The binder covers a patch of the probable endolytic peptidoglycan transglycosylase RlpA, from the Bacteroidota/Chlorobiota group, that is built largely of loops, with some helix and strand. Aromatic side chains lie there among arginines and aspartates. All structures and binding outcomes described here are predicted by computation, and none has been measured.

The target sequence is: MESYSYFPKSFTGKASYYGDQFESRRTANGEIFQQRKLTAAHRDLPFGTMLKVRNLKNQKEVIVRVNDRGPFVAGRVLDLSRSAAEQIGMLRDGVADVEIEILGQE

The starting binder, a nanobody of 118 residues numbered sequentially along the chain, is: QVQLQESGGGLVQAGGSLRLSCAGSGRLSNFRVVAWFRQAPGKEREFVSSIEMSDGSPVYRDSVKGRFTIARDNAANAVYLQMNSLKPEDTAVYYCAAGYNGTTLDYWGQGTQVTVSS

Here is the predicted structure of the unmutated complex.
Amino acid sequence: MESYSYFPKSFTGKASYYGDQFESRRTANGEIFQQRKLTAAHRDLPFGTMLKVRNLKNQKEVIVRVNDRGPFVAGRVLDLSRSAAEQIGMLRDGVADVEIEILGQE
Amino acid sequence: QVQLQESGGGLVQAGGSLRLSCAGSGRLSNFRVVAWFRQAPGKEREFVSSIEMSDGSPVYRDSVKGRFTIARDNAANAVYLQMNSLKPEDTAVYYCAAGYNGTTLDYWGQGTQVTVSS
Repeated sequence: MESYSYFPKSFTGKASYYGDQFESRRTANGEIFQQRKLTAAHRDLPFGTMLKVRNLKNQKEVIVRVNDRGPFVAGRVLDLSRSAAEQIGMLRDGVADVEIEILGQE
Repeated sequence: QVQLQESGGGLVQAGGSLRLSCAGSGRLSNFRVVAWFRQAPGKEREFVSSIEMSDGSPVYRDSVKGRFTIARDNAANAVYLQMNSLKPEDTAVYYCAAGYNGTTLDYWGQGTQVTVSS
């Protein structure tokens, strides 16, 4: 089993979401960031990776596509667009404990 | 405005150690995050390590964990990357980067070459 040695199929950590100052800035994969799209930043996962993100507090889920790099702080594993964060009910909290399942490439 | 400058690169034998330093023209402690990246020829630039400047909390890529240590020294206005047990695959140009939030790194140095020979 060689192709799975880079990342486990699921992992946990804290997610946050992008502030509005990032709207329309270019992401690391060259796209224009839009809060209304279901996208995420991860330090290492290939661009185009599809993730199921589950908020452990309320069990709500969203599927996002990795199009950016980051976050770069300890304990934080994912930054979500605002729309993705809203779908898992984390806007008021700002940060959520999540389980992240790698679904594949888009 | 703030300019970052890396130093401490060089040629070292496998198993050896190097310490990289990142200095800034302004106070590094004003940043939220300072990070190290590296890029080998023909490869994408990859994250190596970062440190949260408020409390010194580090993050490491898995392949360097246990071998590399990131540390801040606010009095010296520097961030260091101590690289031990170096391997030929650590050969790359190493870049210091910094940002005012945990999401983006808008300030980058010019890079310092690290070459690990077998």

At the start, binder Val33, Phe37, Phe47, Ser50 and Leu105 gather around target Phe72, whose backbone forms hydrogen bonds with binder Ser50 and Gly102. In the binder's CDR3, Thr103 and Thr104 rest on target Phe22. Binder Val59 lies against target Arg43, Val73 and Ala74, and binder Arg61 forms a salt bridge with target Asp44. Each round mutates the binder that is the running best at that point and is judged against it.

Round 1 makes Gly102Ser in CDR3, and the design is predicted to bind better. The backbone hydrogen bond to target Phe72 survives, and the new side chain rests against target Val73. Binder Arg32 also no longer sits close to the like-charged target Arg76. The added contact, and perhaps a less flexible loop, may explain the gain. Ser102 is carried forward.

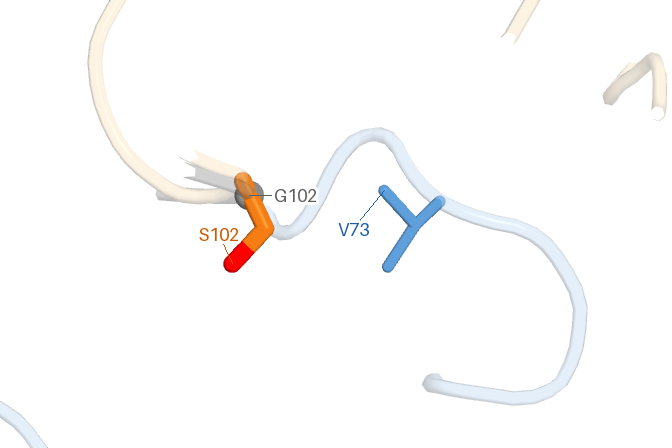
Gly102Ser beside target Val73, with the old side chain in gray, the new one in orange and the target in blue. Dashes in these pictures mark polar contacts in a single prediction; the text follows the consensus of the predictions, so the two can differ.

Round 2 tries Ser50Tyr/Ser57Leu in CDR2, which is predicted to bind far worse. Ser50 had donated a hydrogen bond to the backbone of target Phe72, while Ser57 only grazed target Ala74. The variant cannot be placed reliably on the target. A tyrosine may be too large for the space beside Phe72, but the two mutations are not tested apart.

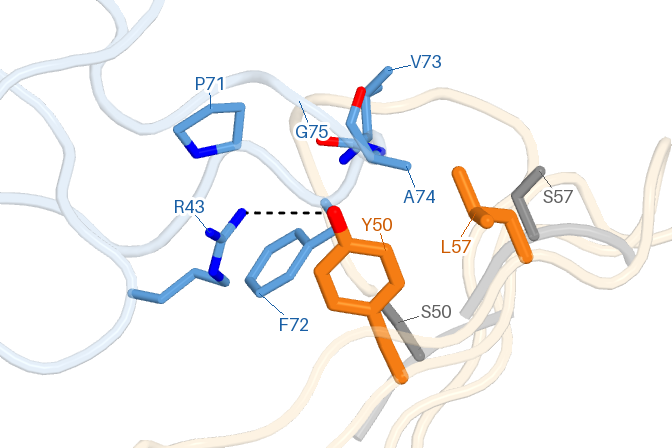
Ser50Tyr/Ser57Leu with target Arg43 and the stretch from Pro71 to Gly75.

With Val33Tyr in CDR1, round 3 gives far worse predicted binding. In the running best, the valine only brushes target Phe72 and Val73, and with tyrosine no dependable binding arrangement emerges. So light a contact apparently does not mean there is room for an aromatic ring.

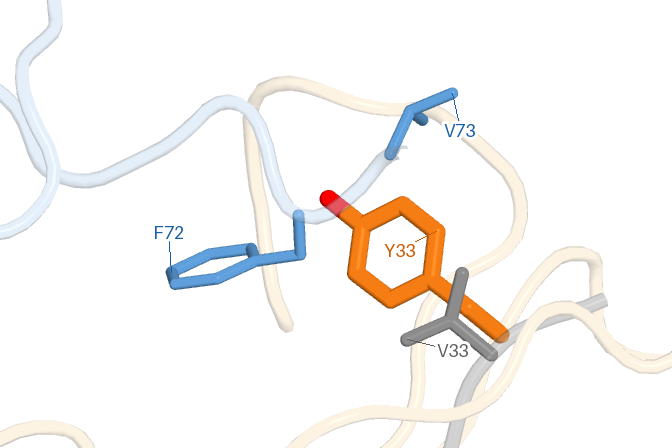
Val33Tyr near target Phe72 and Val73.

Round 4 removes the same side chain with Val33Gly, and this too is predicted to bind far worse. The binder's position again becomes uncertain. Since both enlargement and removal are costly, valine probably helps shape the binder surface that receives target Phe72, and it stays.

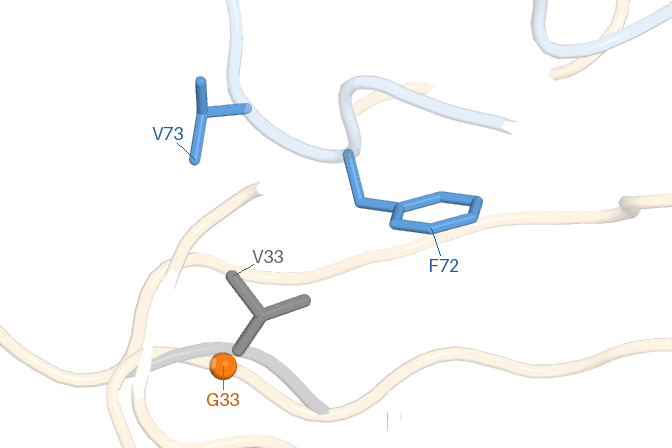
Val33Gly laid onto the earlier design's pose, with target Phe72 and Val73.

Round 5 combines Glu52Ile/Thr103Leu, in CDR2 and CDR3, and predicted binding is far worse. Glu52 had scarcely reached target Val73, whereas Thr103 lay against target Tyr18 and Phe22 and hydrogen-bonded to target Asp79. No trustworthy complex is available to inspect. Replacing a small hydroxyl-bearing residue with a larger nonpolar one beside an aspartate is a plausible cost, though either mutation could be responsible.

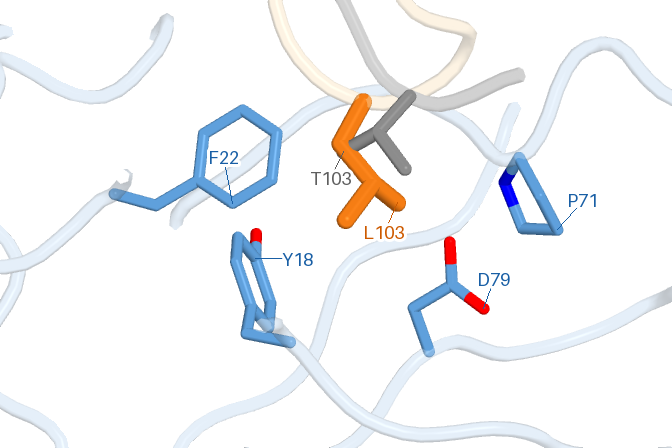
Thr103Leu among target Tyr18, Phe22, Pro71 and Asp79.

Round 6 introduces Ser54Lys/Asn101Trp, and the variant is predicted to bind better. Position 54 in CDR2 has no lasting contact with the target before or after. In CDR3, Asn101 only skimmed target Phe22, while the broad tryptophan ring lies against both Gln21 and Phe22 in a target helix. Elsewhere, binder Glu52 settles on target Val73, binder Thr103 leaves Phe22, and binder Arg32 returns to the vicinity of target Arg76. The contacts suggest a role for tryptophan without isolating it. Both mutations join the running best.

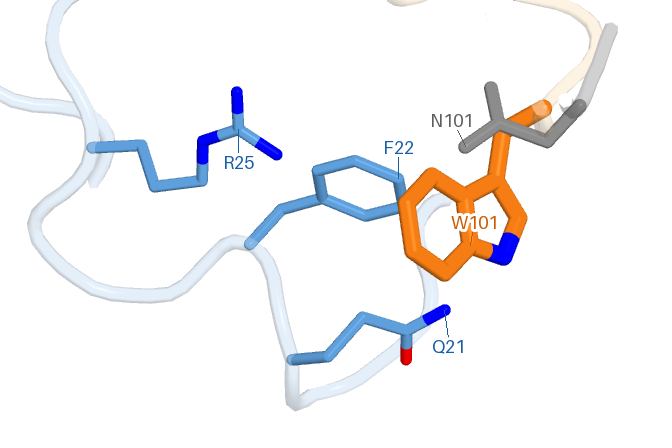
Asn101Trp with target Gln21, Phe22 and Arg25.

In round 7, Val59Met/Leu105Ile is predicted to bind worse. Methionine in CDR2 keeps valine's contacts with target Arg43, Val73 and Ala74 and adds target Phe72. Isoleucine in CDR3 meets Phe72 as leucine did. These contacts do not explain the decline, and neither mutation is kept.

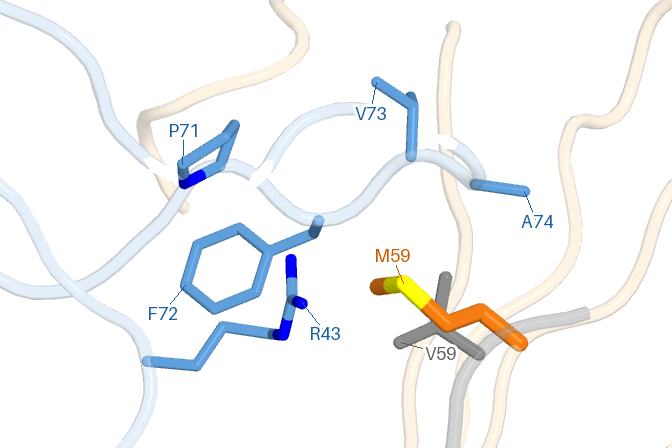
Val59Met with target Arg43 and the stretch from Pro71 to Ala74.

Round 8 makes Thr104Met in CDR3, and predicted binding improves. Threonine touched only target Phe22, while methionine also reaches Arg25, Thr27 and Phe33 on the target's strands. A long, flexible, nonpolar side chain seems well suited to spanning this surface. Next door, binder Thr103 regains Phe22 and trades its hydrogen bond with target Asp79 for one to the backbone of target Arg69. Met104 enters the running best.

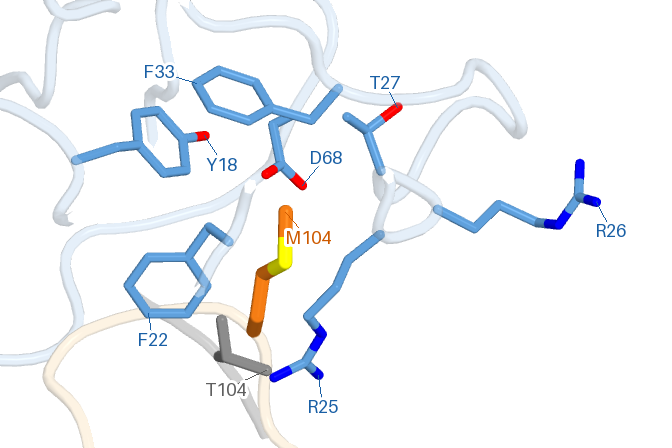
Thr104Met among target Phe22, Arg25, Thr27 and Phe33.

Round 9 follows with Met104Ser, which is predicted to bind worse. Serine still touches target Phe22 and makes a hydrogen bond to target Arg25, but falls short of target Thr27 and Phe33. Binder Thr103 also loses its contacts with Phe22 and the backbone of target Arg69. The new polar bond apparently does not repay the lost packing.

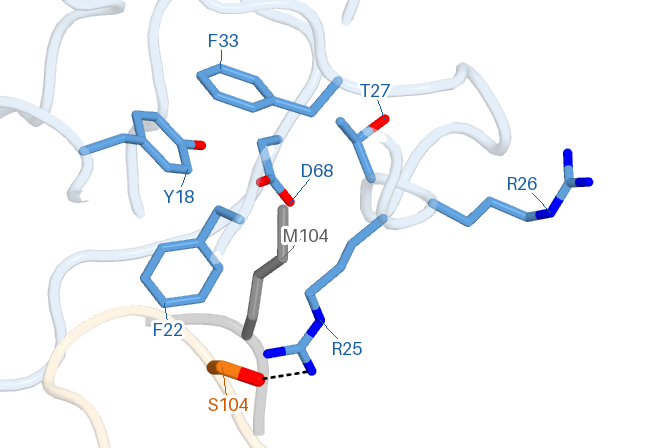
Met104Ser with target Phe22, Arg25, Thr27 and Phe33.

Leu105Asp, the CDR3 mutation of round 10, leaves the design predicted to bind far worse. Leucine was part of the nonpolar cluster around target Phe72, and the aspartate variant has no convincing placement on the target. Burying a carboxylate against an aromatic ring would strip it of water with little in return, which is the likely difficulty.

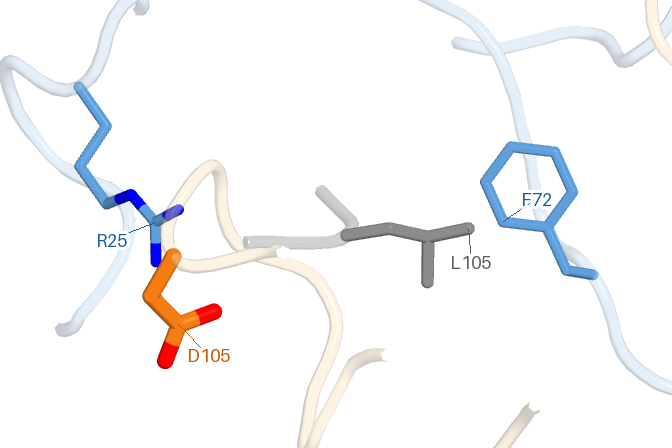
Leu105Asp laid onto the earlier design's pose, with target Arg25 and Phe72.

Round 11 tests Pro58Leu/Asp106Ile, and the prediction is for worse binding. Position 58 in CDR2 just grazes target Ala74 with either residue. Asp106 in CDR3 forms a salt bridge with target Arg25 in the running best, and isoleucine leaves only a faint contact there. Binder Met104 loses target Thr27, while binder Thr103 gives up target Phe22 and Arg69 and returns to Asp79. The missing charge pair is a reasonable explanation, although losing the proline may also matter.

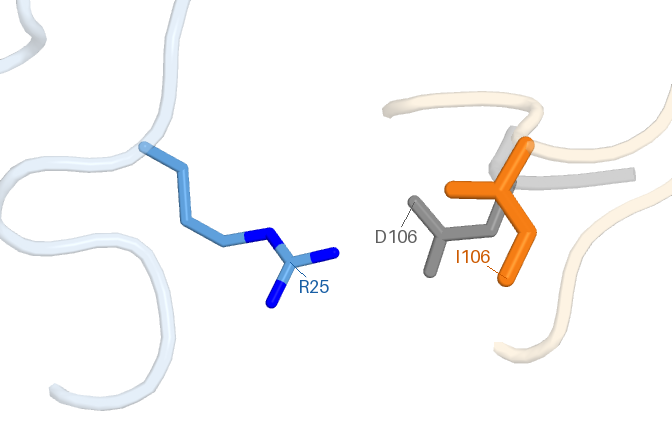
Asp106Ile beside target Arg25.

Round 12 makes Arg32Tyr in CDR1, and predicted binding is essentially unchanged. Tyrosine removes a positive charge from near target Arg76 and lies against target Val73. Binder Glu52 gains a hydrogen bond to the backbone of target Ala74, but binder Val33 comes away from target Phe72. The changes may cancel, or the repulsion may cost little to begin with. The running best retains Arg32.

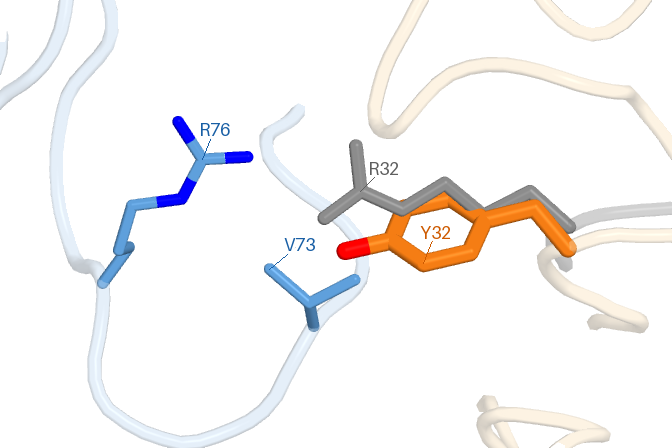
Arg32Tyr with target Val73 and Arg76.

In round 13, the CDR3 pair Leu105Ile/Asp106Thr is predicted to bind worse. Isoleucine stays on target Phe72, but threonine holds no stable contact, so the salt bridge to target Arg25 disappears. Binder Trp101 now leans on that arginine, binder Met104 loses target Phe33, and binder Thr103 shifts as in round 11. Both losing Asp106 and introducing Ile105 have accompanied an earlier decline, so their effects cannot be separated.

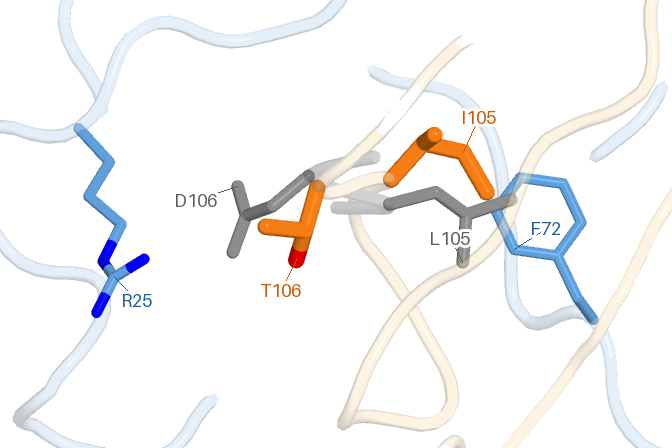
Leu105Ile/Asp106Thr with target Arg25 and Phe72.

Round 14 puts Ser102Lys into CDR3, giving a design predicted to bind far worse. In the running best, serine makes its backbone hydrogen bond with target Phe72, touches target Val73 and also hydrogen-bonds to target Arg76. With lysine the binder shifts on the target, and the new residue merely brushes target Tyr4. Binder Trp101 loses target Gln21 as well. A long cation probably fits neither the space nor the charge beside Arg76.

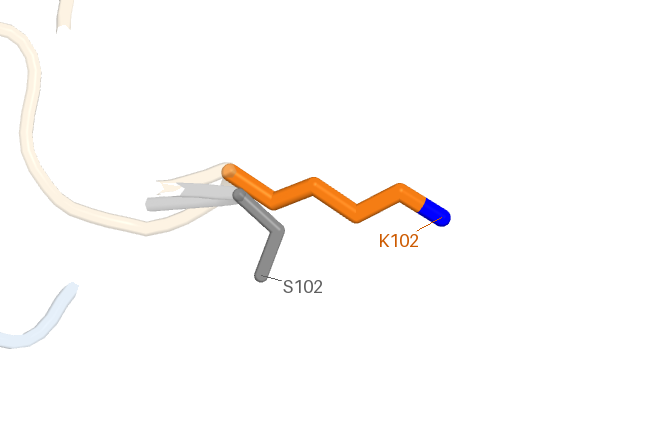
Ser102Lys with the old binder laid onto the new pose and no target residue near enough to draw.

Round 15 pairs Val59Gln/Thr103Tyr, and predicted binding becomes far worse. Glutamine keeps target Val73 and Ala74 but loses Arg43. Tyrosine still meets target Tyr18 and Phe22, though its hydrogen bond goes to the backbone of target Gly19 instead of Arg69. Binder Met104 loses target Thr27 and Phe33, suggesting that the bulky ring displaces its neighbour. The share due to each mutation is unknown.

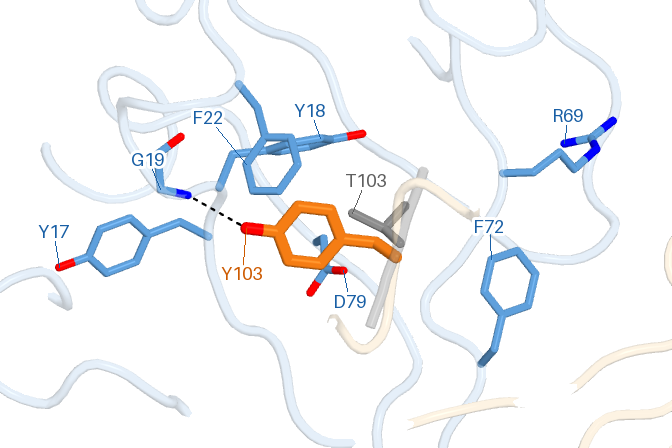
Thr103Tyr among target Tyr18, Gly19, Phe22 and Arg69.

With Met104Ile, the round 16 design is predicted to bind worse. Isoleucine touches only target Phe22, giving up Arg25, Thr27 and Phe33, and binder Thr103 exchanges target Phe22 and Arg69 for Asp79. Taken with threonine and serine at position 104, this suggests that nonpolar character alone is insufficient and that methionine's reach matters.

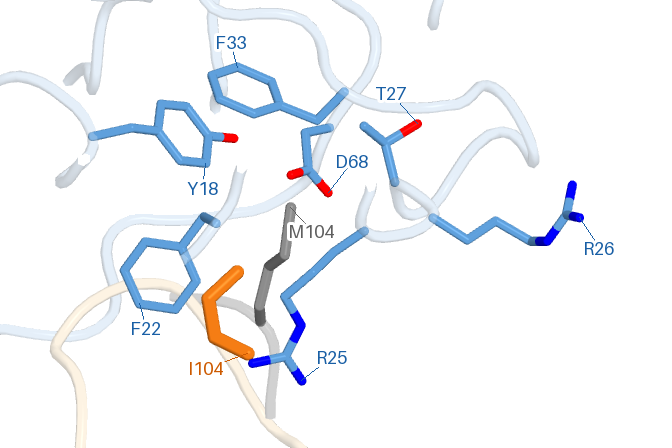
Met104Ile with target Phe22, Arg25, Thr27 and Phe33.

Round 17 brings Arg32Lys/Thr103Pro, for which worse binding is predicted. Lysine makes only glancing contact with target Val73. Proline lies against target Tyr18, Phe22 and Ala41 but lacks threonine's hydrogen bond to the backbone of target Arg69. Binder Ser102 loses its backbone bond with target Phe72 and its contact with Val73, and binder Trp101 leaves target Gln21. Proline may distort this stretch of CDR3, though it is not tested alone.

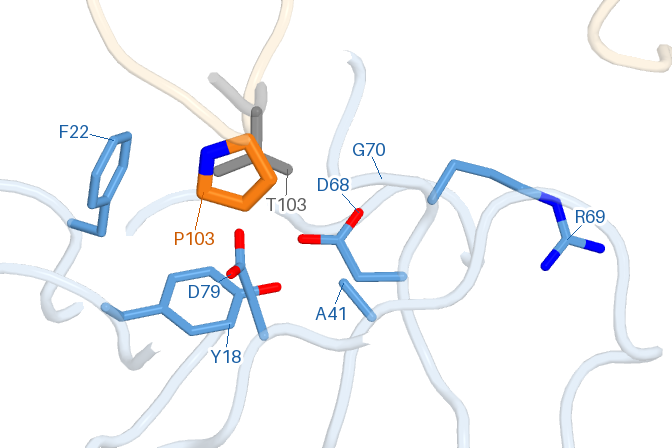
Thr103Pro among target Tyr18, Phe22, Ala41 and Arg69.

Round 18 makes Arg32Asp/Glu52Met, and the variant is predicted to bind worse. Reversing the charge at position 32 yields no salt bridge with target Arg76, nor any other persistent contact. Methionine rests on target Val73 as glutamate did, and binder Ser102 gains contact with target Pro71 and a hydrogen bond to target Asp79. The contacts offer no clear reason for the loss.

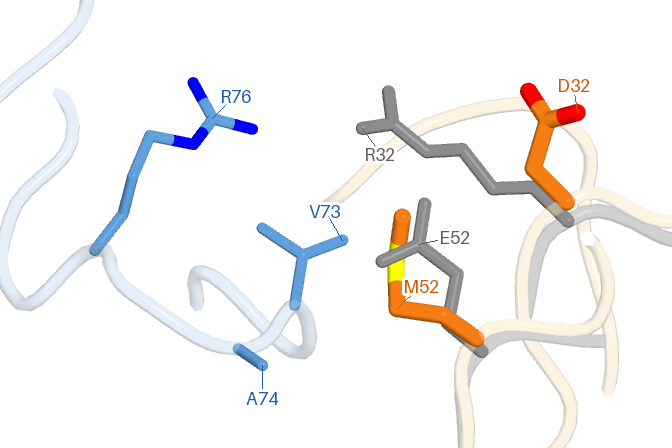
Arg32Asp/Glu52Met with target Val73, Ala74 and Arg76.

The best design overall is that of round 8, which carries Ser54Lys/Asn101Trp/Gly102Ser/Thr104Met. It is predicted to bind far better than the starting nanobody, and its interface is modelled with confidence.

Its sequence is: QVQLQESGGGLVQAGGSLRLSCAGSGRLSNFRVVAWFRQAPGKEREFVSSIEMKDGSPVYRDSVKGRFTIARDNAANAVYLQMNSLKPEDTAVYYCAAGYWSTMLDYWGQGTQVTVSS

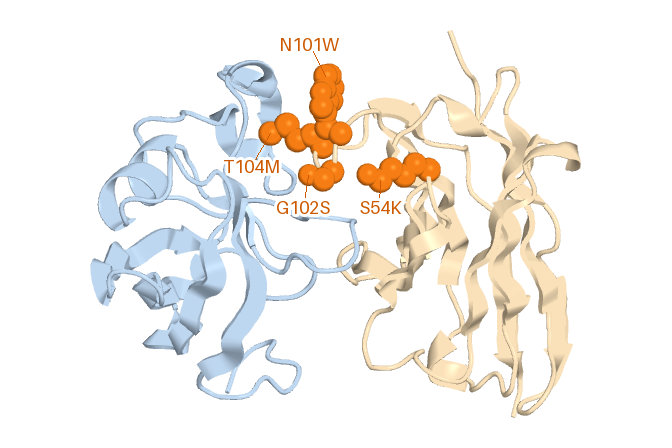
The final complex, with the target in pale blue, the binder in pale orange and the side chains that differ from the start as orange spheres.

The predictions favor a binder that holds target Phe72 in a close, mostly nonpolar cradle. Binder Val33, Phe37, Phe47 and Leu105 supply the packing, while the small Ser50 and Ser102 hydrogen-bond to the target backbone. Binder Val59 covers target Arg43, Val73 and Ala74, and binder Arg61 pairs with target Asp44. The roles of Phe37, Phe47 and Arg61 rest on modelled contacts alone, since none is mutated.

Around target Phe22, the favored CDR3 has a broad aromatic at 101, a compact hydrogen-bonding threonine at 103, a long, flexible nonpolar chain at 104 and an acid at 106 facing target Arg25. Single mutations support Ser102 and Met104 directly, whereas the preferences at 101, 103 and 106 are inferred from pairs.

On the binder, the predictions argue against tyrosine or glycine at 33, lysine at 102, aspartate at 105 and shorter side chains at 104. Less directly, they disfavor bulk at 50 or 103, proline at 103 and loss of the acid at 106. Removing the positive charge near target Arg76 brings no predicted gain in itself, and added contacts do not reliably mean better predicted binding.